# Designing a minibinder against Nob1

The target was the endoribonuclease Nob1 from Euryarchaeota, an enzyme involved in ribosomal RNA maturation.

Target sequence: MTLVLDASAFFAEIPLDGPIATTPSVVAELSDTHAKCRFEVLSAAGLRVREPREEDLSRVDAAALRTGDAGVLSGTDRDILALALELSAVLVTDDFAVQNVAHRLGIETRSIRQRPARPIRWRYRCSGCGRYWKEPGDCPICGAPIKRKLK

Its site had two main parts. A helical face ran from T33 to A44, mixing hydrophobic C37 and V41 with polar and charged neighbours. A second patch, near the C-terminus, included I120, W122, R148 and L150.

The starting binder had 81 residues in three helices: NKEEERERIERILSLMKEFFEDLKEAAKDGRDIEELLRYAEKQLKKAKKLLRKDKEEFKRLIKALLRLLERIEEEIKRQRQ

Modelled complex:
């Protein structure tokens, strides 16, 4: 099952369990370094970038008129909806207007999940015996260097 | 296709360096964050070495490094409110 990603999918760690695709208009909206970096990493893992077809864009426009969302859909929103139609994909988005139009078109949607920030903690592990300590240094037990590891 | 892959890898490394430098600037007053950034810099250098030796390990390290940089960014935001 292919997933079509909107722009917000590039600002958070999202579990992606299948082939992934997006549109050139989404890529053009990625303005900060973090989002651009995530795009390139996903592209190396197989993310496809594909223009939607005009026939699918026409279907999106018609559906958006029926839902009353035509005035609030961006060109990018139209593009990802049209691509999801073409690929019979699940559309990854939290935008209500996009969801409304997607449901009118029979497109399944999936919410974007963001994890709350957690404090970063170092752990320190003896390179000899594998015991964990709270500080770096030489292991009190076996004398080997205690090396830091990120939790 | 090989040329496209090489160009993408170069963009990844360039963007990760840029992301790292942005975080370094944002974290000027955070002592613990500077240590995390030094660790991230070492991982980036490791990734550059792995590229010619083990492409699959490179891809794994790049994914892990991206996650690390994202966690550092979130920590900076948390300390800055």
């Amino acid at each position: 099952m292919t997933l079509v990603l909107d722009a917000s999918a590039f600002f958070a760690e999202i579990p992606l369990d299948g082939p992934i695709a997006t549109t050139p208009s989404v890529v053009a909206e990625l303005s900060d370094t973090h989002a651009k970096c995530r795009f390139e990493v996903l592209s190396a893992a197989g993310l496809r970038v594909r223009e939607p077809r005009e026939e699918d864009l026409s279907r999106v426009d018609a559906a958006a008129l029926r839902t009353g969302d035509a005035g609030v859909l961006s060109g990018t929103d139209r593009d990802i909806l049209a691509l999801a139609l073409e690929l019979s994909a699940v559309l990854v988005t939290d935008d209500f207007a996009v969801q409304n139009v997607a449901h009118r078109l029979g497109i399944e949607t999936r919410s974007i999940r963001q994890r709350p920030a957690r404090p970063i903690r170092w752990r320190y592990r003896c390179s000899g015996c594998g015991r964990y300590w709270k500080e770096p240094g030489d292991c009190p037990i076996c004398g080997a260097p205690i090396k830091r590891k990120l939790k | 296709n090989k040329e496209e892959e090489r160009e993408r890898i170069e963009r990844i490394l360039s963007l990760m360096k840029e992301f790292f430098e942005d975080l370094k600037e944002a974290a000027k007053d955070g002592r613990d964050i500077e240590e995390l950034l030094r660790y991230a810099e070492k991982q980036l250098k490791k990734a550059k070495k792995l590229l010619r030796k083990d492409k699959e390990e490179f891809k794994r390290l790049i994914k892990a490094l991206l996650r690390l940089l994202e966690r550092i960014e979130e920590e900076i935001k948390r300390q800055r409110q």

All structures and outcomes described here were computed, and none was measured in the laboratory. Each round mutated the working design, meaning the best binder so far, and was judged against it.

## Round 1: I9→M/M16→F/L51→M

In binder helix 1, M16 rested on target C37, while I9 and L51 had no stable contact with Nob1. The mutations gave a predicted gain and were kept. F16 reached both C37 and V41, suggesting that a ring covered this hydrophobic spot better, although its effect was not isolated.

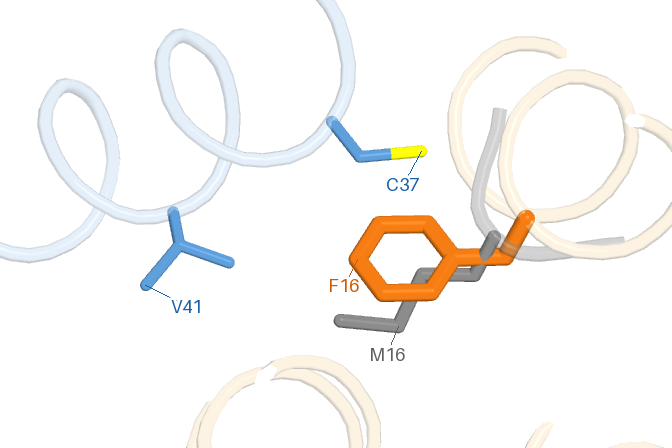
M16→F beside target C37 and V41, with the old side chain gray, the new one orange and target residues blue. The close-ups each come from a single predicted structure, whose polar contacts are dashed; the text counts only contacts that most of the models share.

## Round 2: F16→R/D22→T/E70→D

F16 covered target C37 and V41, D22 grazed T33, and E70, in helix 3, hydrogen-bonded to H34 and formed salt bridges with target R38 and R115. A large predicted loss ruled the variant out. It could not be placed reliably, perhaps because arginine put charge on a hydrophobic spot or aspartate lacked glutamate's reach.

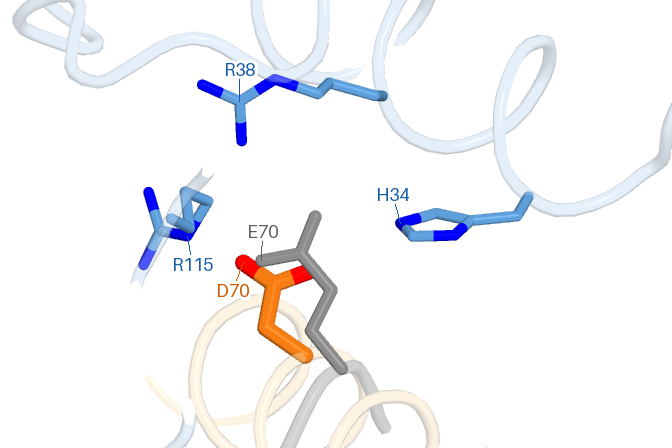
E70→D laid onto the earlier pose, with target H34, R38 and R115.

## Round 3: E18→L/F19→H

In helix 1, E18 hydrogen-bonded to target T33, and F19 lay across T33, H34 and C37. The pair was predicted to weaken binding greatly and was dropped. No dependable complex emerged. Leucine cannot make that side-chain hydrogen bond, and histidine may have been too small or polar to replace phenylalanine.

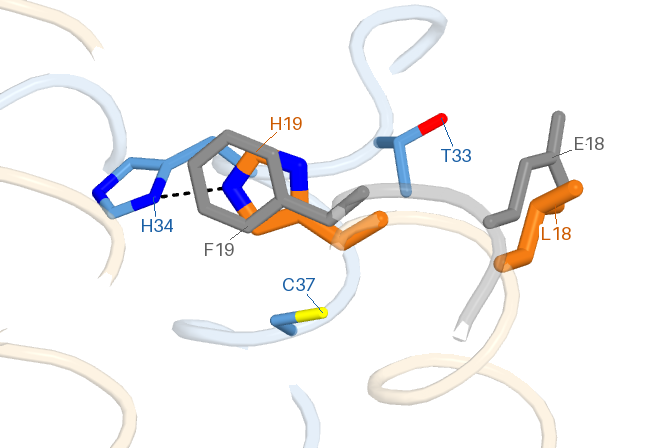
F19→H and E18→L near target T33, H34 and C37.

## Round 4: I12→Y/L36→W

I12, in helix 1, touched target E40, while L36, in helix 2, sat against target I120 and W122. Enlarging both was expected to hurt badly, so the working design stood. The binding mode became uncertain, possibly because the rings crowded spaces that suited slimmer side chains.

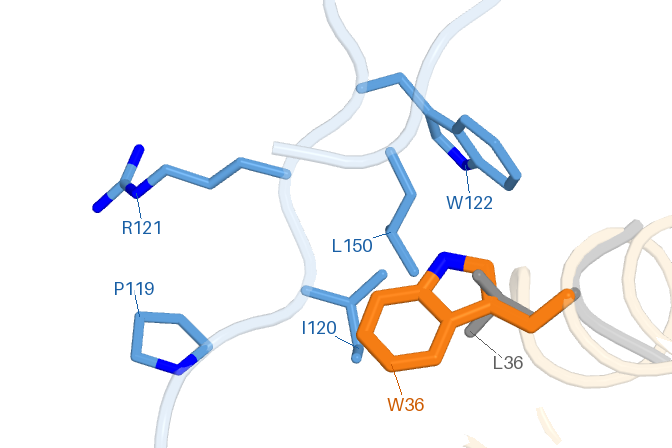
L36→W laid onto the earlier pose, near target I120, W122 and L150.

## Round 5: K63→S/E73→M

In helix 3, K63 leaned on target V41 and E73 hydrogen-bonded to target H34. These mutations were predicted to strengthen binding and joined the working design. S63 only brushed V41, M73 packed against H34, and binder K59 reached target A44. A nonpolar neighbour may have suited the histidine ring, but either mutation could have been responsible.

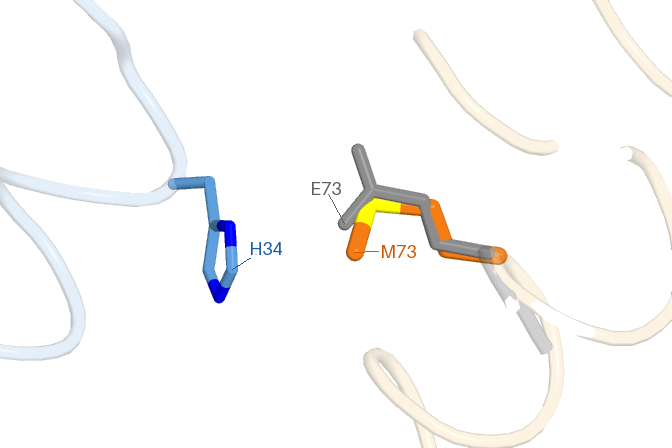
E73→M beside target H34.

## Round 6: F19→R/Y39→F/R71→N

F19 covered target T33, H34 and C37, and Y39, in helix 2, touched L150. From helix 3, R71 contacted target I120 and L150 and hydrogen-bonded to the backbone of R118, P119 and K151. The predicted loss was large, and nothing was kept. With no reliable pose, the missing ring at 19 and the shorter reach at 71 were only plausible causes.

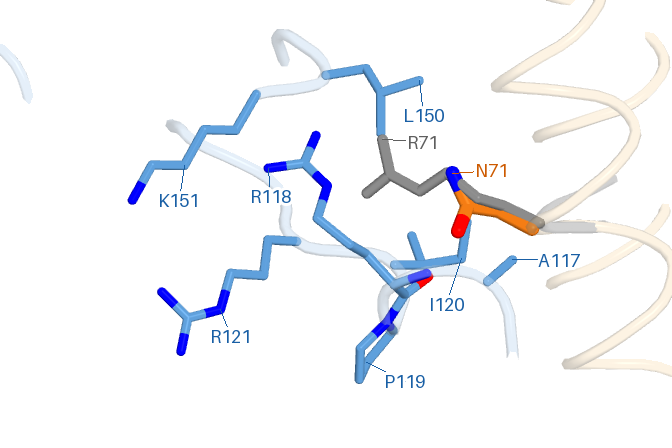
R71→N laid onto the earlier pose, near target R118, P119, I120, L150 and K151.

## Round 7: L15→Y/L36→M

L15, in helix 1, lay against target K36 and E40, and binder L36 against target I120 and W122. The changes were expected to hurt and were discarded. Both new residues kept the same partners, and binder R11 gained a salt bridge to E40, so the contacts did not explain the result.

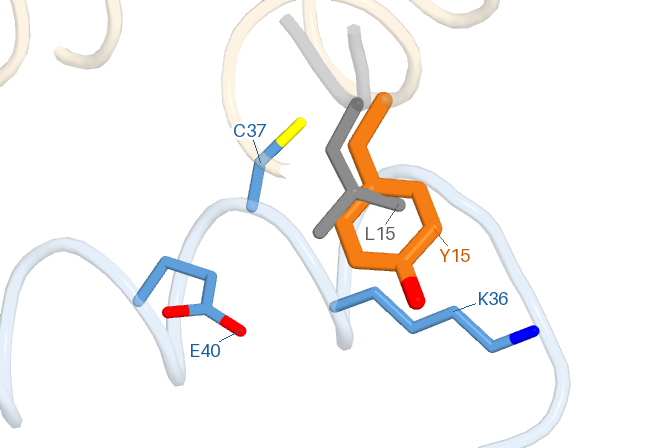
L15→Y beside target K36, C37 and E40.

## Round 8: E70→Q/R71→Q

E70 engaged target H34 and R38, while R71 reached the target backbone at R118, P119 and K151. Neutralizing both brought a predicted loss, and the charged residues stayed. Q70 still bonded to H34 but lost the salt bridge, and Q71 retained only its packing against I120. The lost polar interactions probably mattered, though the two positions could not be separated.

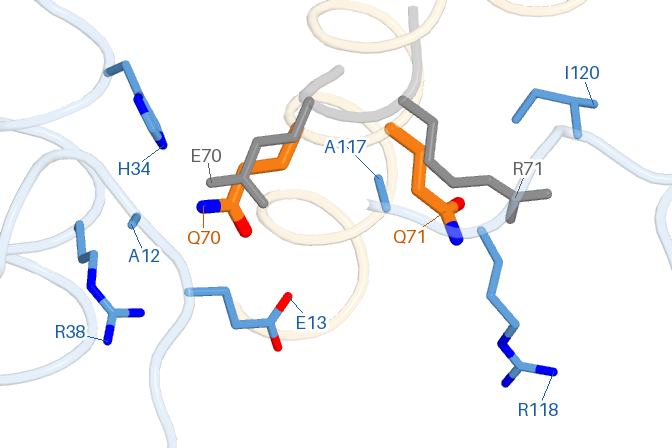
R71→Q and E70→Q near target H34, R38, R118 and I120.

## Round 9: E18→Y/K59→R/L68→S

E18 hydrogen-bonded to target T33. In helix 3, K59 touched target A44 and L68 skimmed L150. Predicted binding was about the same, and the working design stood. Y18 packed on T33 without the hydrogen bond, R59 kept A44, and S68 had no lasting partner. The pose shifted and helix 2 lost contacts, so the tie had no simple explanation.

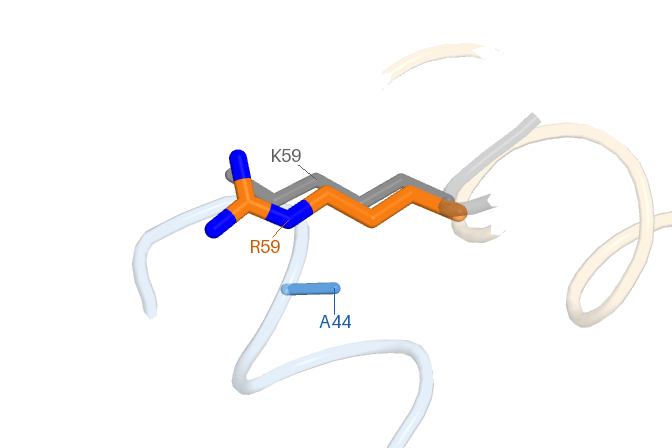
K59→R beside target A44.

## Round 10: R8→S/L66→V

R8, in helix 1, formed a salt bridge with target E40, and L66, in helix 3, nestled among target C37, R38 and V41. The variant was predicted to weaken binding sharply and was set aside. S8 lost the bridge, while V66 kept all its neighbours. Shorter and less helix-friendly than leucine, valine may have fitted less snugly, but the lost bridge could also have counted.

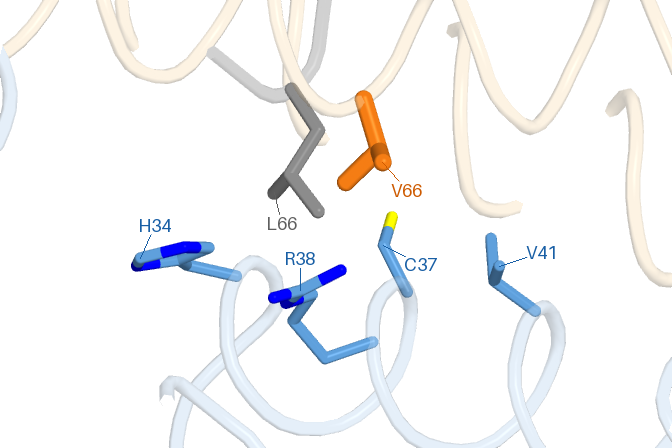
L66→V among target H34, C37, R38 and V41.

## Round 11: F16→I/E18→H/I62→A

F16 spanned target C37 and V41, E18 bonded to T33, and I62, in helix 3, lightly touched V41. A predicted loss followed, so none was adopted. I16 reached only C37, H18 touched T33 without a hydrogen bond, and A62 lost contact. Binder F19 also left C37. Despite new contacts elsewhere, thinner coverage of the hydrophobic spot was a likely cause.

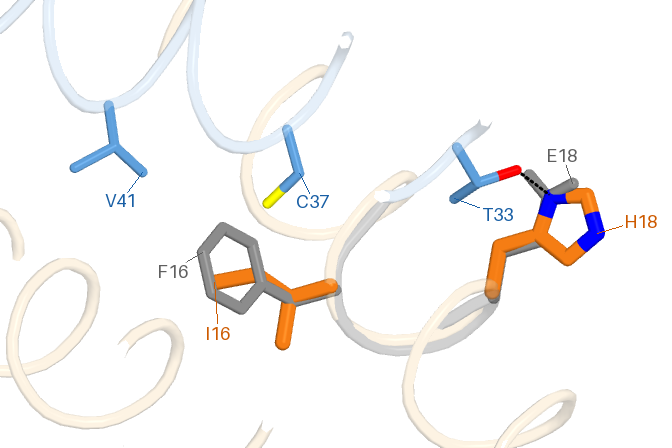
F16→I and E18→H near target T33, C37 and V41.

## Round 12: S63→A/L68→K

S63 and L68 made only glancing contact with target V41 and L150, respectively. The prediction was essentially unchanged, and neither mutation was retained. A63 still grazed V41 and K68 brushed target K151, suggesting that these were tolerant edge positions.

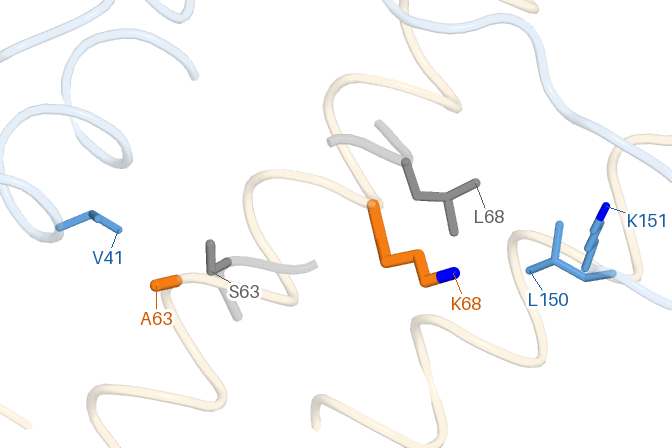
L68→K and S63→A near target V41, L150 and K151.

## Round 13: I12→M/D22→E

In helix 1, I12 rested on target E40 and D22 scarcely reached target T33. The pair was expected to help and was carried forward. M12 kept E40, while E22 packed against T33 and hydrogen-bonded to it. Binder R67 gained a salt bridge to target E13 as binder R8 lost its bridge to E40. Glutamate's extra methylene offered a plausible reason, though M12 may have contributed.

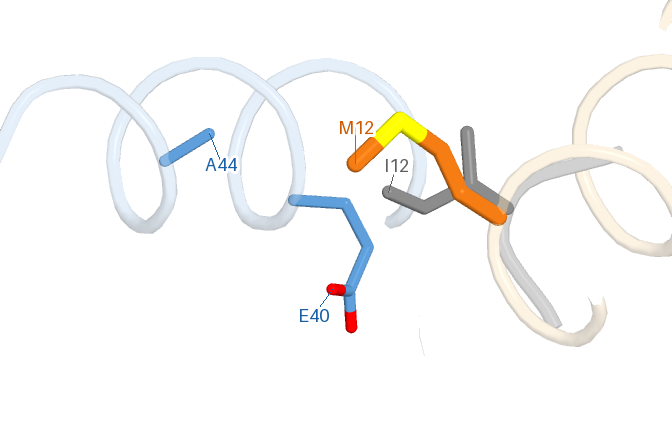
I12→M near target E40 and A44.

## Round 14: K53→R/Q79→N

Neither K53, in helix 2, nor Q79, in helix 3, had a regular partner on the target. Predicted binding stayed level, leaving the working design as it was. The replacements were chemically similar and also stayed out of contact, which probably explained the tie.

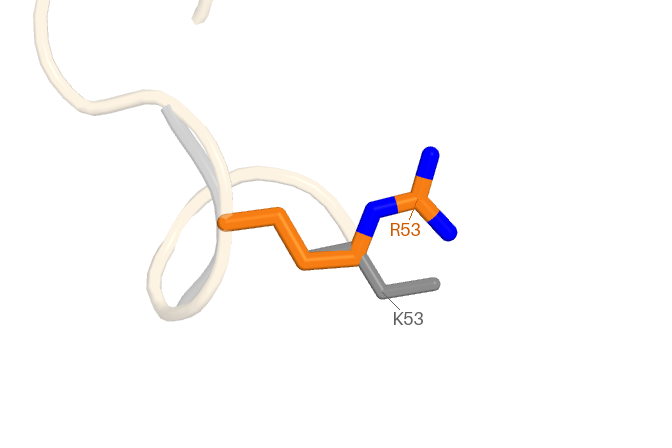
K53→R with the old binder laid onto the new pose and no target residue close enough to draw.

## Round 15: F19→P/R67→Y

F19 sat on target T33, H34 and C37, and R67, in helix 3, paired with target E13. The variant was rejected with a large predicted loss. No trustworthy pose was found. Proline probably disturbed helix 1 while removing an aromatic contact, and tyrosine could not supply the salt bridge.

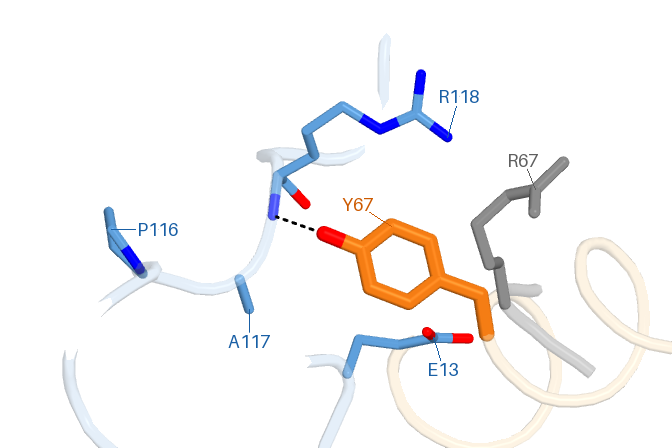
R67→Y near target E13, P116, A117 and R118.

## Round 16: E35→F/I62→K/M73→L

E35, in helix 2, formed a salt bridge with target R148, I62 grazed target V41, and M73 lay against H34. Together the mutations were expected to hurt severely and were dropped. The complex could not be modelled with confidence. Removing a charge pair and placing lysine near hydrophobic V41 were both possible reasons.

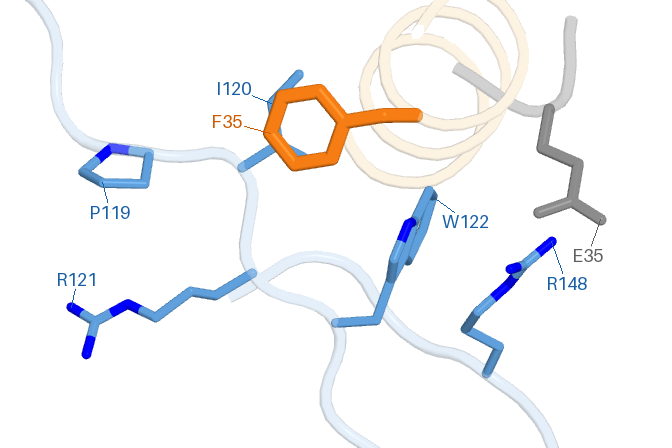
E35→F laid onto the earlier pose, near target I120, W122 and R148.

## Round 17: F19→L/E22→Q

Both F19 and E22 packed against target T33, with F19 also covering H34 and C37. The changes were predicted to weaken binding greatly and were not kept. L19 retained H34 and C37, and Q22 still hydrogen-bonded to T33, but neither packed against it. Close packing around this threonine may therefore have mattered more than the hydrogen bond alone.

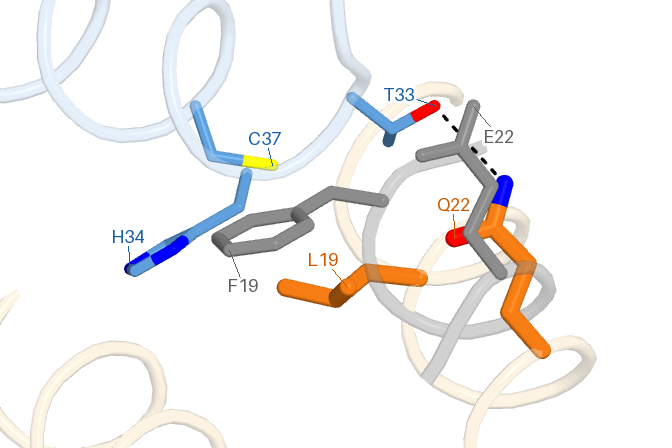
F19→L and E22→Q near target T33, H34 and C37.

## The final design

The best design came from round 13 and combined I9→M/I12→M/M16→F/D22→E/L51→M/K63→S/E73→M. It showed a large predicted gain over the start, with a confidently modelled interface.

Final sequence: NKEEERERMERMLSLFKEFFEELKEAAKDGRDIEELLRYAEKQLKKAKKLMRKDKEEFKRLISALLRLLERIMEEIKRQRQ

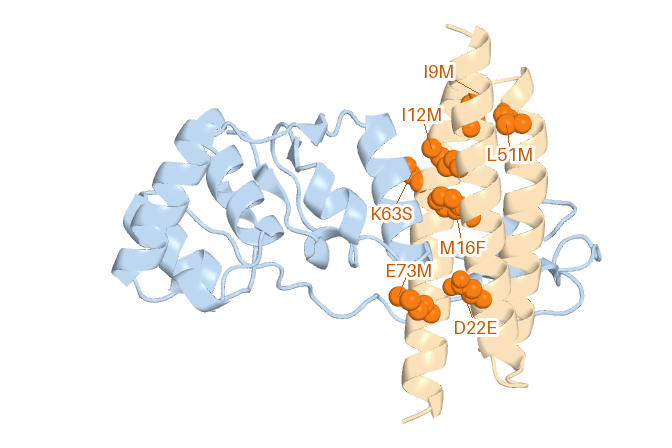
The final complex, with the target pale blue, the binder pale orange and side chains that differ from the start as orange spheres.

## What Nob1 wanted from a binder

On the target's helical face, the predictions favored large hydrophobic side chains: binder F16 and L66 over C37 and V41, and F19 across T33, H34 and C37. Around them, binder M12 and L15 lay against target E40, and M73 against H34. Glutamates at binder positions 22 and 70 supplied hydrogen bonds to T33 and H34, with E70 also pairing with target R38.

Elsewhere, the favored design placed binder L36 and Y39 on the target patch of I120, W122 and L150, and matched charges through binder E35 to target R148 and binder R67 to target E13. Arginine was retained at binder position 71, although its backbone hydrogen bonds were absent from the final model.

The predictions argued against replacing binder F19, shrinking 16 or 66, putting positive charge near target C37 and V41, adding bulky rings at binder 12, 15 or 36, and shortening or neutralizing E70. Each of these changes came with other mutations, so the warnings remained inferences. Binder positions 53, 59, 68 and 79 appeared more tolerant.